Substitutions in a minibinder against a hemerythrin-like protein

The target is the hemerythrin-like domain-containing protein from Thermodesulfobacterium geofontis.

Target sequence: MRFFNWDENLATGIPECDLQHKKLINMFNAIYDSIRLNIDKKALKEALDSLIDYFDKHFAFEEKLMEKYQYPEINIHREEHKNFKEALNKILQNPNEEINFLEVLKFFKNWWFNHILTMDKKYGPFLEAKMKK

Starting binder, 71 residues: DEEDFDKEFEKEGKKELRQFEDKFLKILRFAKPKGPDKDPSDKKYFERLEEYVEEYGELVLLDEEERLEEE

This is the structural model for those sequences.
Amino acid sequence: MRFFNWDENLATGIPECDLQHKKLINMFNAIYDSIRLNIDKKALKEALDSLIDYFDKHFAFEEKLMEKYQYPEINIHREEHKNFKEALNKILQNPNEEINFLEVLKFFKNWWFNHILTMDKKYGPFLEAKMKK
Amino acid sequence: DEEDFDKEFEKEGKKELRQFEDKFLKILRFAKPKGPDKDPSDKKYFERLEEYVEEYGELVLLDEEERLEEE
């Protein structure tokens, strides 16, 4: 059983967004399996950092697309992205604690799964209609 | 004009994302664990890791095919 499963209920209907979501899900699964294989913690930190960098660019892609087509709820969507990045930075930038990679990955997955279902799927029908014009 | 914007926006976004994809794949390939023959549970887990790497490559190929069709 995979840590994070792609399901068609996750599809936004925007091909590039759905492709990026699928690539991210594979990154989650690869990191989860790497944790279980007891890969060196320096490498795990680098892999997690790379996942976070990918999310940064993914969020920017979504926000630029929403901005181009004047999606009405873009400000709420941007704020969720911002709040998540702030929460994640607080967890990762604590110099007095070792990183619990599994706990961080679970937090990240659970937040993002809910974000797709409640926020990303909302922009899909709107953007699809606008992009068809 | 919308078509031109969409092509440029998609091209720029894909270029940035590929840089991070390459970094991620390099990390996985060089940080491989103890190998499948040391523990039966490790072998099964390692096989799943190989599946994810294969699927990731398929997603990259699909992305390139879509780009070529638009050209």
């Amino acid at each position: 059983m995979r840590f994070f499963n792609w399901d068609e209920n996750l599809a936004t209907g925007i091909p590039e967004c759905d492709l990026q979501h699928k690539k991210l899900i594979n990154m989650f699964n690869a990191i989860y399996d790497s944790i279980r294989l007891n890969i060196d913690k320096k490498a795990l930190k680098e892999a997690l950092d790379s996942l976070i960098d990918y999310f940064d660019k993914h969020f920017a892609f979504e926000e630029k697309l929403m901005e181009k087509y004047q999606y009405p709820e873009i400000n709420i969507h941007r704020e969720e992205h911002k709040n998540f990045k702030e929460a994640l930075n607080k967890i990762l930038q604590n110099p007095n604690e070792e990183i619990n990679f599994l706990e961080v990955l679970k937090f990240f997955k659970n937040w993002w799964f809910n974000h797709i279902l409640t926020m990303d799927k909302k922009y899909g029908p709107f953007l699809e209609a606008k992009m068809k014009k | 004009d919308e078509e031109d914007f969409d092509k440029e926006f998609e091209k720029e976004g894909k270029k940035e994302l590929r840089q991070f994809e390459d970094k991620f794949l390099k990390i996985l390939r060089f940080a491989k664990p103890k190998g499948p023959d040391k523990d039966p549970s490790d072998k099964k887990y390692f096989e799943r890791l190989e599946e994810y790497v294969e699927e990731y490559g398929e997603l990259v190929l699909l992305d390139e095919e879509e780009r070529l069709e638009e050209e």

Every complex described here is a model, and the binding outcomes are predictions drawn from those models, not measurements.

Round 1 makes Glu21Met in the binder's first helix. Against the starting design, which serves as the reference, the variant loses on predicted affinity. Neither version settles into a reliable position on the target, so contacts cannot explain the loss. Glu21 stays.

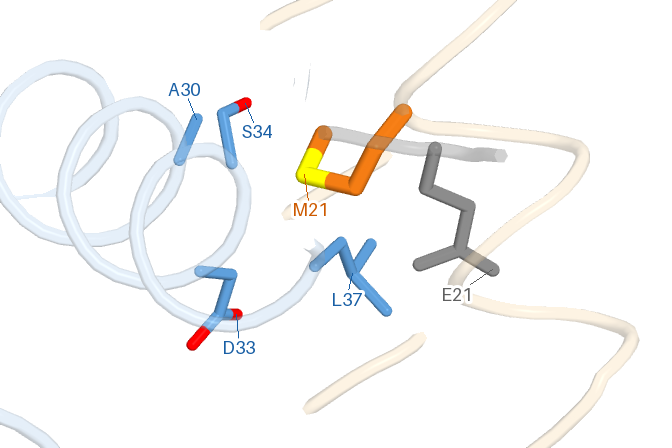
Glu21Met near target Ala30, Asp33, Ser34 and Leu37, the old binder overlaid on the new pose, with the old side chain gray, the new one orange and target residues blue. Dashes in these pictures mark polar contacts in a single prediction; the discussion ignores those that don't recur across predictions.

Round 2 makes Tyr56Leu in the second helix. All told, the variant is predicted to bind more strongly. The binder now takes a defined position, with Leu56 against target Lys23 and Met27. Leucine may fit the methionine and the lysine's hydrocarbon stem better than a bulky aromatic ring does. This becomes the reference.

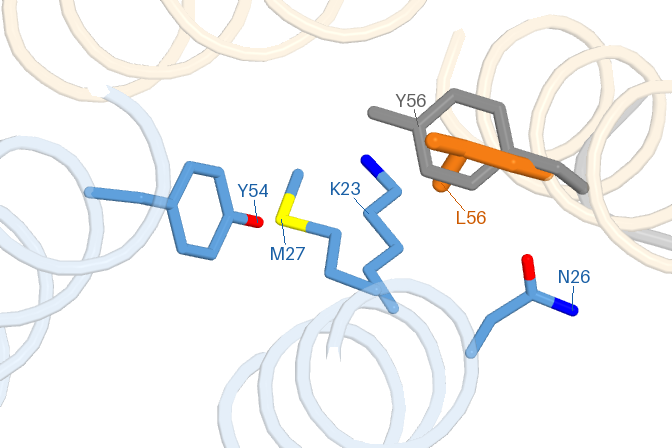
Tyr56Leu with target Lys23, Asn26, Met27 and Tyr54.

Round 3 makes Leu17Gly in the first helix. Predicted binding is far lower. Leu17 rests against target Gln20, Tyr54, Lys57 and His58, and without it the model cannot place the binder reliably. Glycine removes the side chain and tends to loosen helices, and either effect could contribute. Leu17 stays.

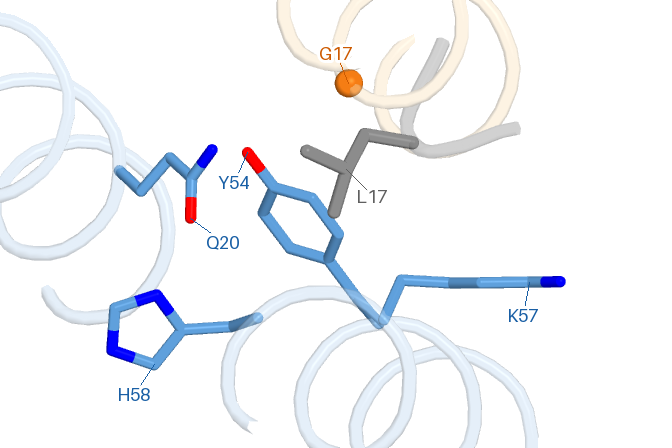
Leu17Gly with target Gln20, Tyr54, Lys57 and His58.

Round 4 makes Leu56Ile. Binding is expected to deteriorate. The side chain trades target Lys23 and Met27 for Asn26, and binder Glu55 loses its hydrogen bond to that asparagine. Isoleucine is the same size as leucine but branches next to the backbone, so shape seems to matter here. Leu56 stays.

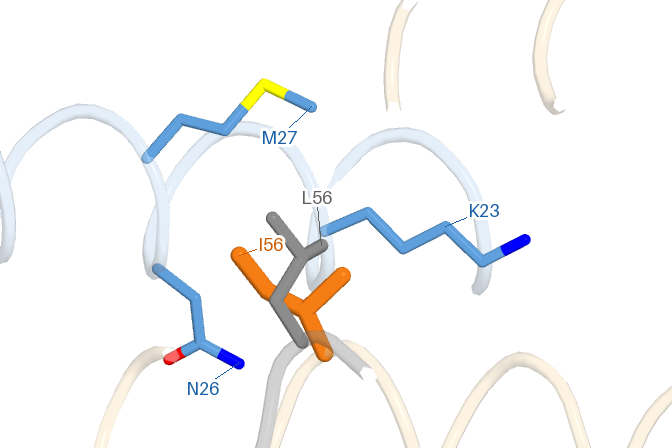
Leu56Ile with target Lys23, Asn26 and Met27.

Round 5 makes Phe20Tyr in the first helix. Predicted affinity is essentially unaltered. Both rings lie against target Asp53, Tyr54 and Lys57, and the backbone hydrogen bond to target Ser50 persists. Binder Glu16 gains a salt bridge to target Lys57, while binder Glu21 leaves target Met27. The added hydroxyl appears tolerated, but the reference keeps Phe20.

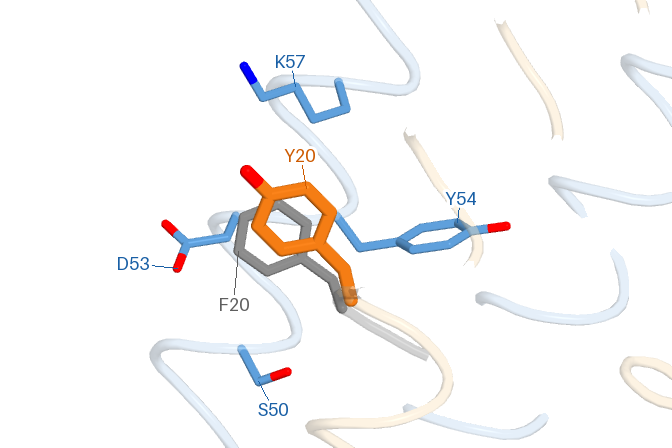
Phe20Tyr with target Ser50, Asp53, Tyr54 and Lys57.

Round 6 makes Glu21Lys. Against the reference, the variant loses heavily on predicted affinity. Glu21 touches target Lys23, Met27 and Tyr54, forming a salt bridge with the lysine and a hydrogen bond with the tyrosine. With Lys21, the binder's placement becomes uncertain. Reversing the charge likely turns attraction into repulsion, and the earlier result with neutral methionine also fits a preference for the carboxylate. Glu21 stays.

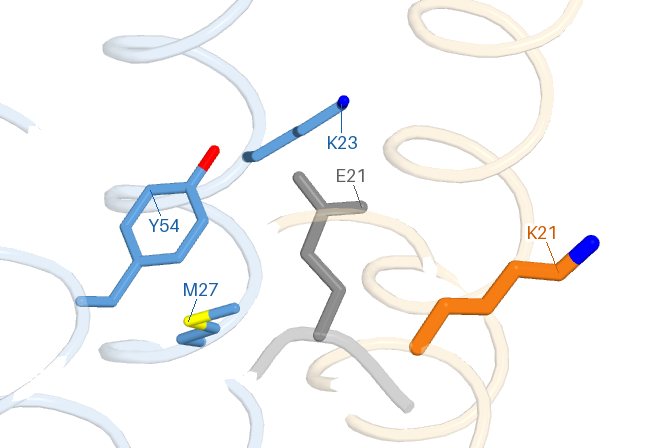
Glu21Lys with target Lys23, Met27 and Tyr54, the variant overlaid on the earlier design's pose.

Round 7 makes Ile27Leu in the first helix. All told, the variant is predicted to bind more weakly. Ile27 covers target Ala43, Glu46 and Ala47, whereas leucine reaches only Glu46. Binder Phe20 and Phe24 also lose their links to target Ser50, and binder Glu21 its contact with target Met27. Isoleucine's shape may seat this helix better over the small alanines, and it stays.

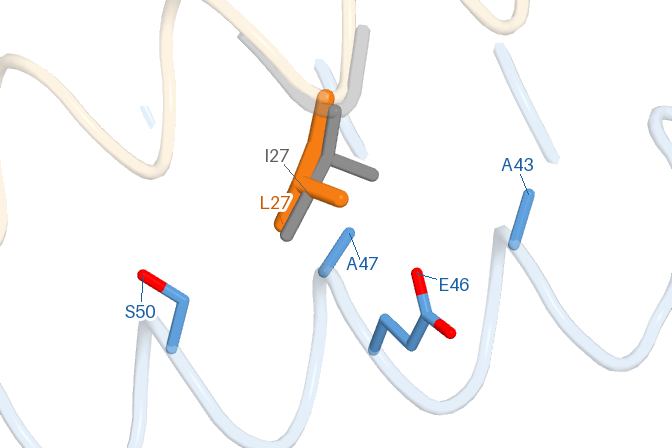
Ile27Leu with target Ala43, Glu46, Ala47 and Ser50.

Round 8 makes Leu17Val. Predicted binding is lower. Leucine's contacts with target Gln20, Tyr54, Lys57 and His58 give way to a complex with no dependable arrangement. Valine is hydrophobic too, but its shorter, differently branched side chain may not fill the site. Leu17 stays.

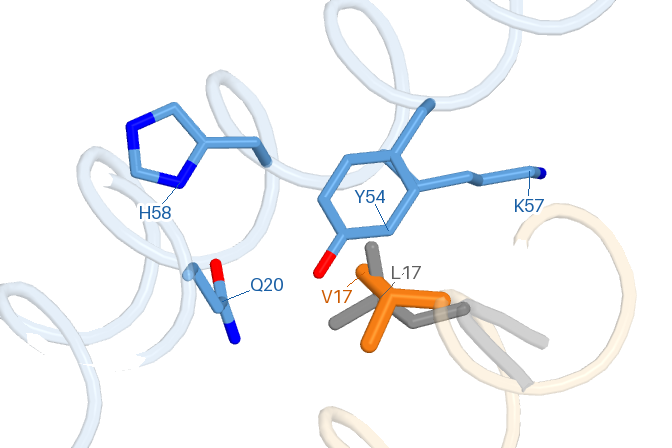
Leu17Val with target Gln20, Tyr54, Lys57 and His58.

Round 9 makes Arg48Lys in the second helix. Modelled binding deteriorates. Arginine forms a salt bridge with target Asp33 and a hydrogen bond to the backbone of target Met1. Lysine still touches Asp33 but makes neither bond. Binder Tyr52 picks up contact with Asp33, while binder Asp42 leaves target Leu37. Arginine's broad guanidinium group can serve two partners at once, which probably matters beyond its charge. Arg48 stays.

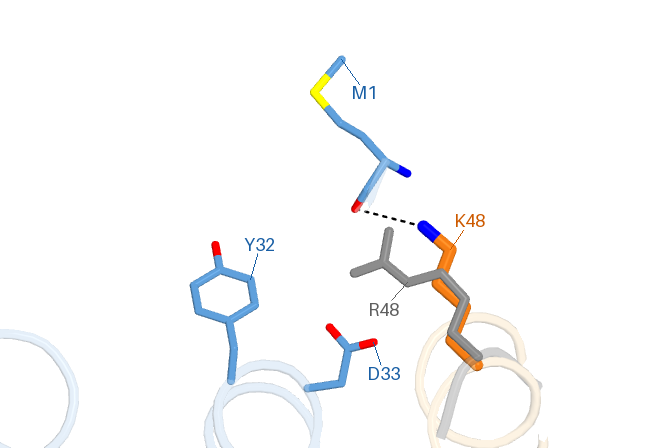
Arg48Lys with target Met1, Tyr32 and Asp33.

Round 10 makes Lys32Phe in the loop between the helices. Predicted affinity is compromised. Lysine only grazes target Ile39, while phenylalanine settles against target Leu37, and binder Tyr52 gains contact with target Asp33. However, binder Phe20 loses its hydrogen bond to target Ser50, and binder Ile27 and Arg48 lose packing against target Ala43 and Asp33, respectively. The new hydrophobic contact seems to come at the expense of the wider fit. Lys32 stays.

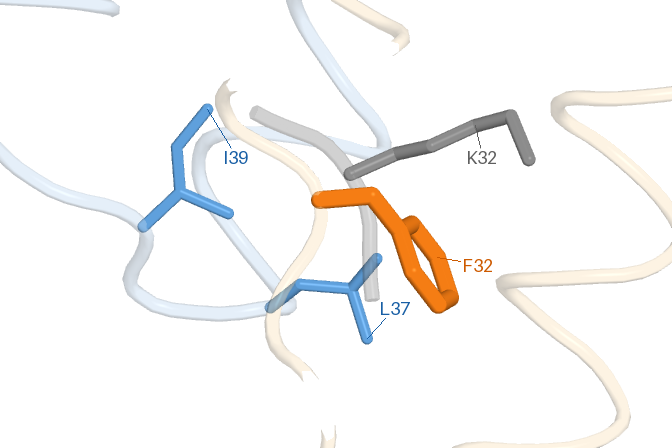
Lys32Phe with target Leu37 and Ile39.

Round 11 makes Asp6Leu early in the first helix. Against the reference, the variant wins on predicted affinity. Aspartate forms a salt bridge with target Lys68, whereas leucine nestles against target Tyr69 and Met131. Binder Glu10 also comes into contact with target Glu16, despite their like charges. Covering the hydrophobic patch is apparently worth more than the lost ion pair. This becomes the reference.

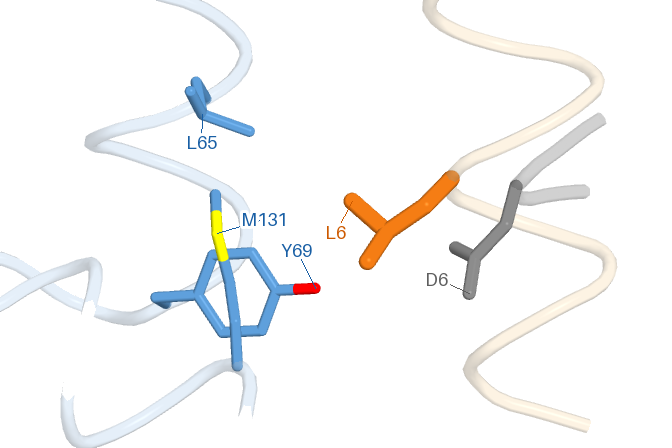
Asp6Leu with target Leu65, Tyr69 and Met131, the old binder overlaid on the new pose.

Round 12 makes Leu17Ile. All told, the variant is predicted to bind much more weakly. Isoleucine keeps target Gln20 and Tyr54 but misses Lys57, and binder Tyr52 loses its backbone hydrogen bond to target Asn26. The like-charge approach of binder Glu10 to target Glu16 also disappears. These modest changes do not fully explain so large a drop, but together with glycine and valine the result suggests a need for leucine's particular shape. Leu17 stays.

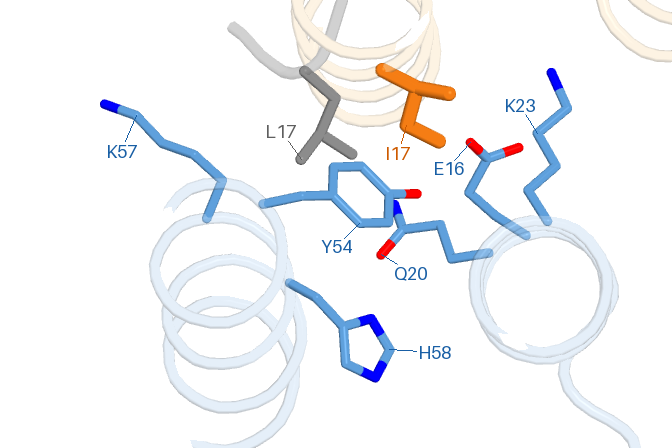
Leu17Ile with target Glu16, Gln20, Lys23, Tyr54, Lys57 and His58.

Round 13 makes Tyr52Ala in the second helix. Predicted binding is higher. Alanine keeps tyrosine's contacts with target Asn29 and Ala30 but gives up target Arg2 and the backbone hydrogen bond to target Asn26. Binder Glu55 loses its hydrogen bond to Asn26 as well. These losses do not explain the gain, though a small, helix-favoring residue may ease crowding. This becomes the reference.

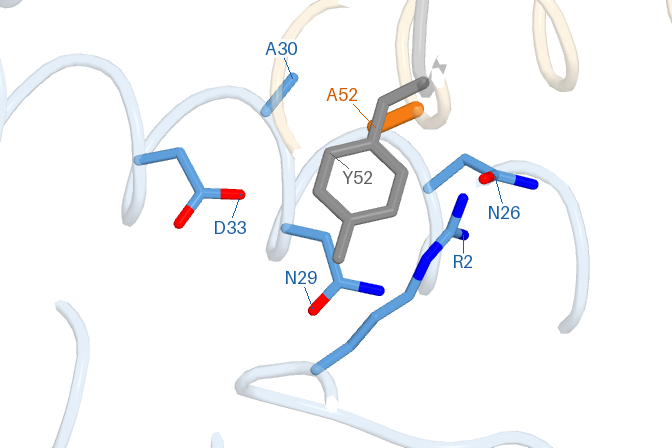
Tyr52Ala with target Arg2, Asn26, Asn29, Ala30 and Asp33.

Round 14 makes Asp63Ser late in the second helix. Binding is expected to improve. Aspartate touches target Leu19 and forms a salt bridge with target Lys23, but sits close to the negative target Glu16. Serine instead makes a hydrogen bond to Lys23 and carries no charge. Relief of repulsion is a plausible cause, although binder Glu66 now approaches target Glu16. This becomes the reference.

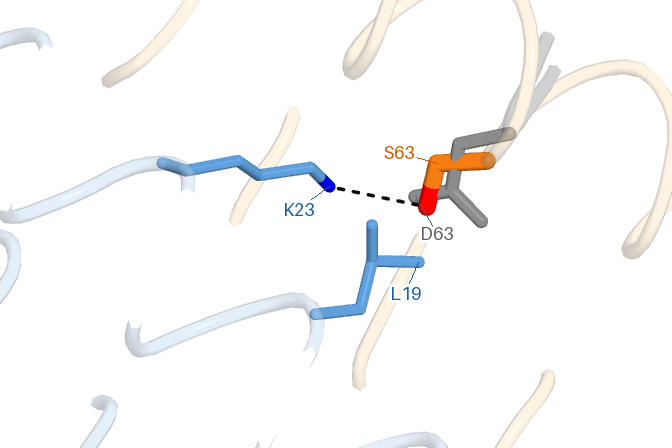
Asp63Ser with target Leu19 and Lys23.

Round 15 makes Gly35Ala in the loop. Predicted affinity is about the same. Neither residue makes lasting contact with the target, so the added methyl group presumably has little to influence. The reference keeps Gly35.

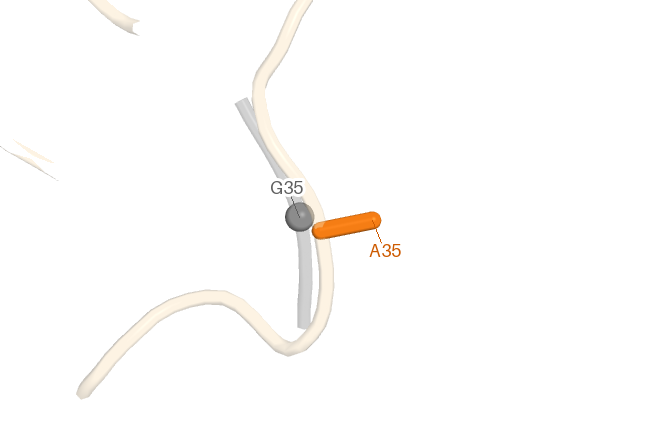
Gly35Ala, with no target residue near enough to be drawn.

Round 16 makes Phe20Ile. Against the reference, the variant loses on predicted affinity. Isoleucine keeps target Asp53 and Lys57 and adds packing against target Ser50 and Tyr54, but the backbone hydrogen bond to Ser50 goes. Further along the helix, binder Leu6 leaves target Tyr69, and binder Glu10 and Lys14 lose their contact and salt bridge, respectively, with target Glu16. Since tyrosine is tolerated here, an aromatic ring may help position the whole helix. Phe20 stays.

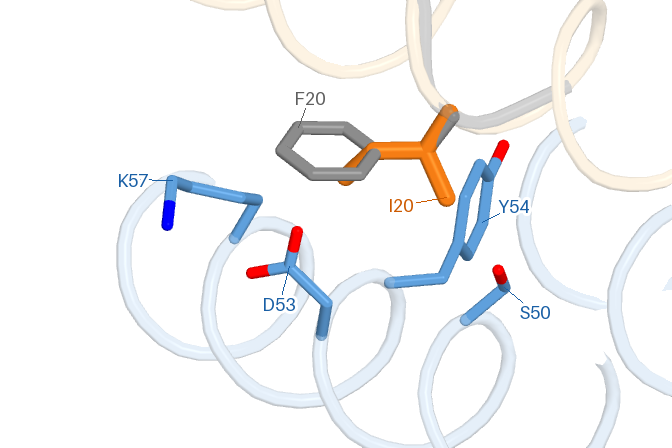
Phe20Ile with target Ser50, Asp53, Tyr54 and Lys57.

Round 17 makes Glu66Met in the second helix. All told, the variant is predicted to bind more weakly. Methionine removes the like-charge pairing with target Glu16 but finds no steady partner of its own, while binder Phe20 regains contact with target Tyr54. The contacts do not account for the loss. Glu66 stays.

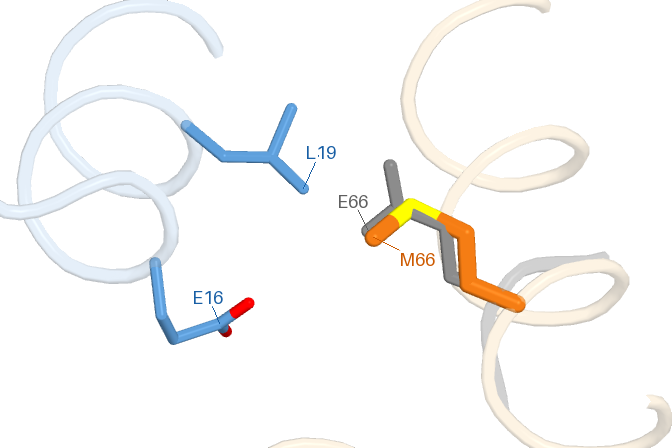
Glu66Met with target Glu16 and Leu19.

The best design carries Asp6Leu/Tyr52Ala/Tyr56Leu/Asp63Ser. It is predicted to bind far better than the start, with a confidently modelled interface.

Final binder: DEEDFLKEFEKEGKKELRQFEDKFLKILRFAKPKGPDKDPSDKKYFERLEEAVEELGELVLLSEEERLEEE

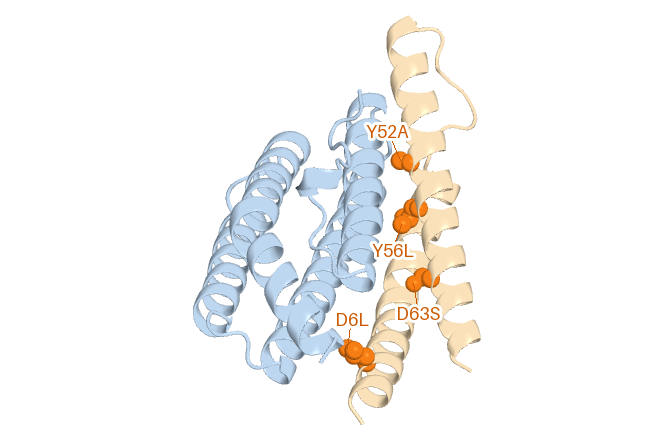
The final complex, target pale blue and binder pale orange, with side chains that differ from the start as orange spheres.

The predictions favor two helices presenting hydrophobic side chains of the right shape. On the binder's first helix, that means leucine at 6 for target Tyr69 and Met131, leucine at 17 for target Gln20, Tyr54 and Lys57, an aromatic ring at 20 for target Asp53 and Lys57, and isoleucine at 27 for target Ala43 and Ala47. On the second, they favor leucine at 56 against target Lys23 and Met27, and a small alanine at 52 facing target Asn29 and Ala30. Binder Phe9, Phe24, Tyr45, Leu49 and Leu59 also line the modelled interface but are untested.

The favored polar partners are just as specific: binder Glu21 for target Lys23 and Tyr54, binder Arg48 for target Asp33 and the Met1 backbone, and a neutral serine at 63 where target Lys23 lies near Glu16. The models argue against shortening Leu17, reversing the charge at 21, replacing Arg48 with lysine, and interchanging leucine and isoleucine at 17, 27 or 56. They also disfavor phenylalanine at 32 and methionine at 66, so a new hydrophobic contact or a removed like charge is only useful if the design as a whole benefits.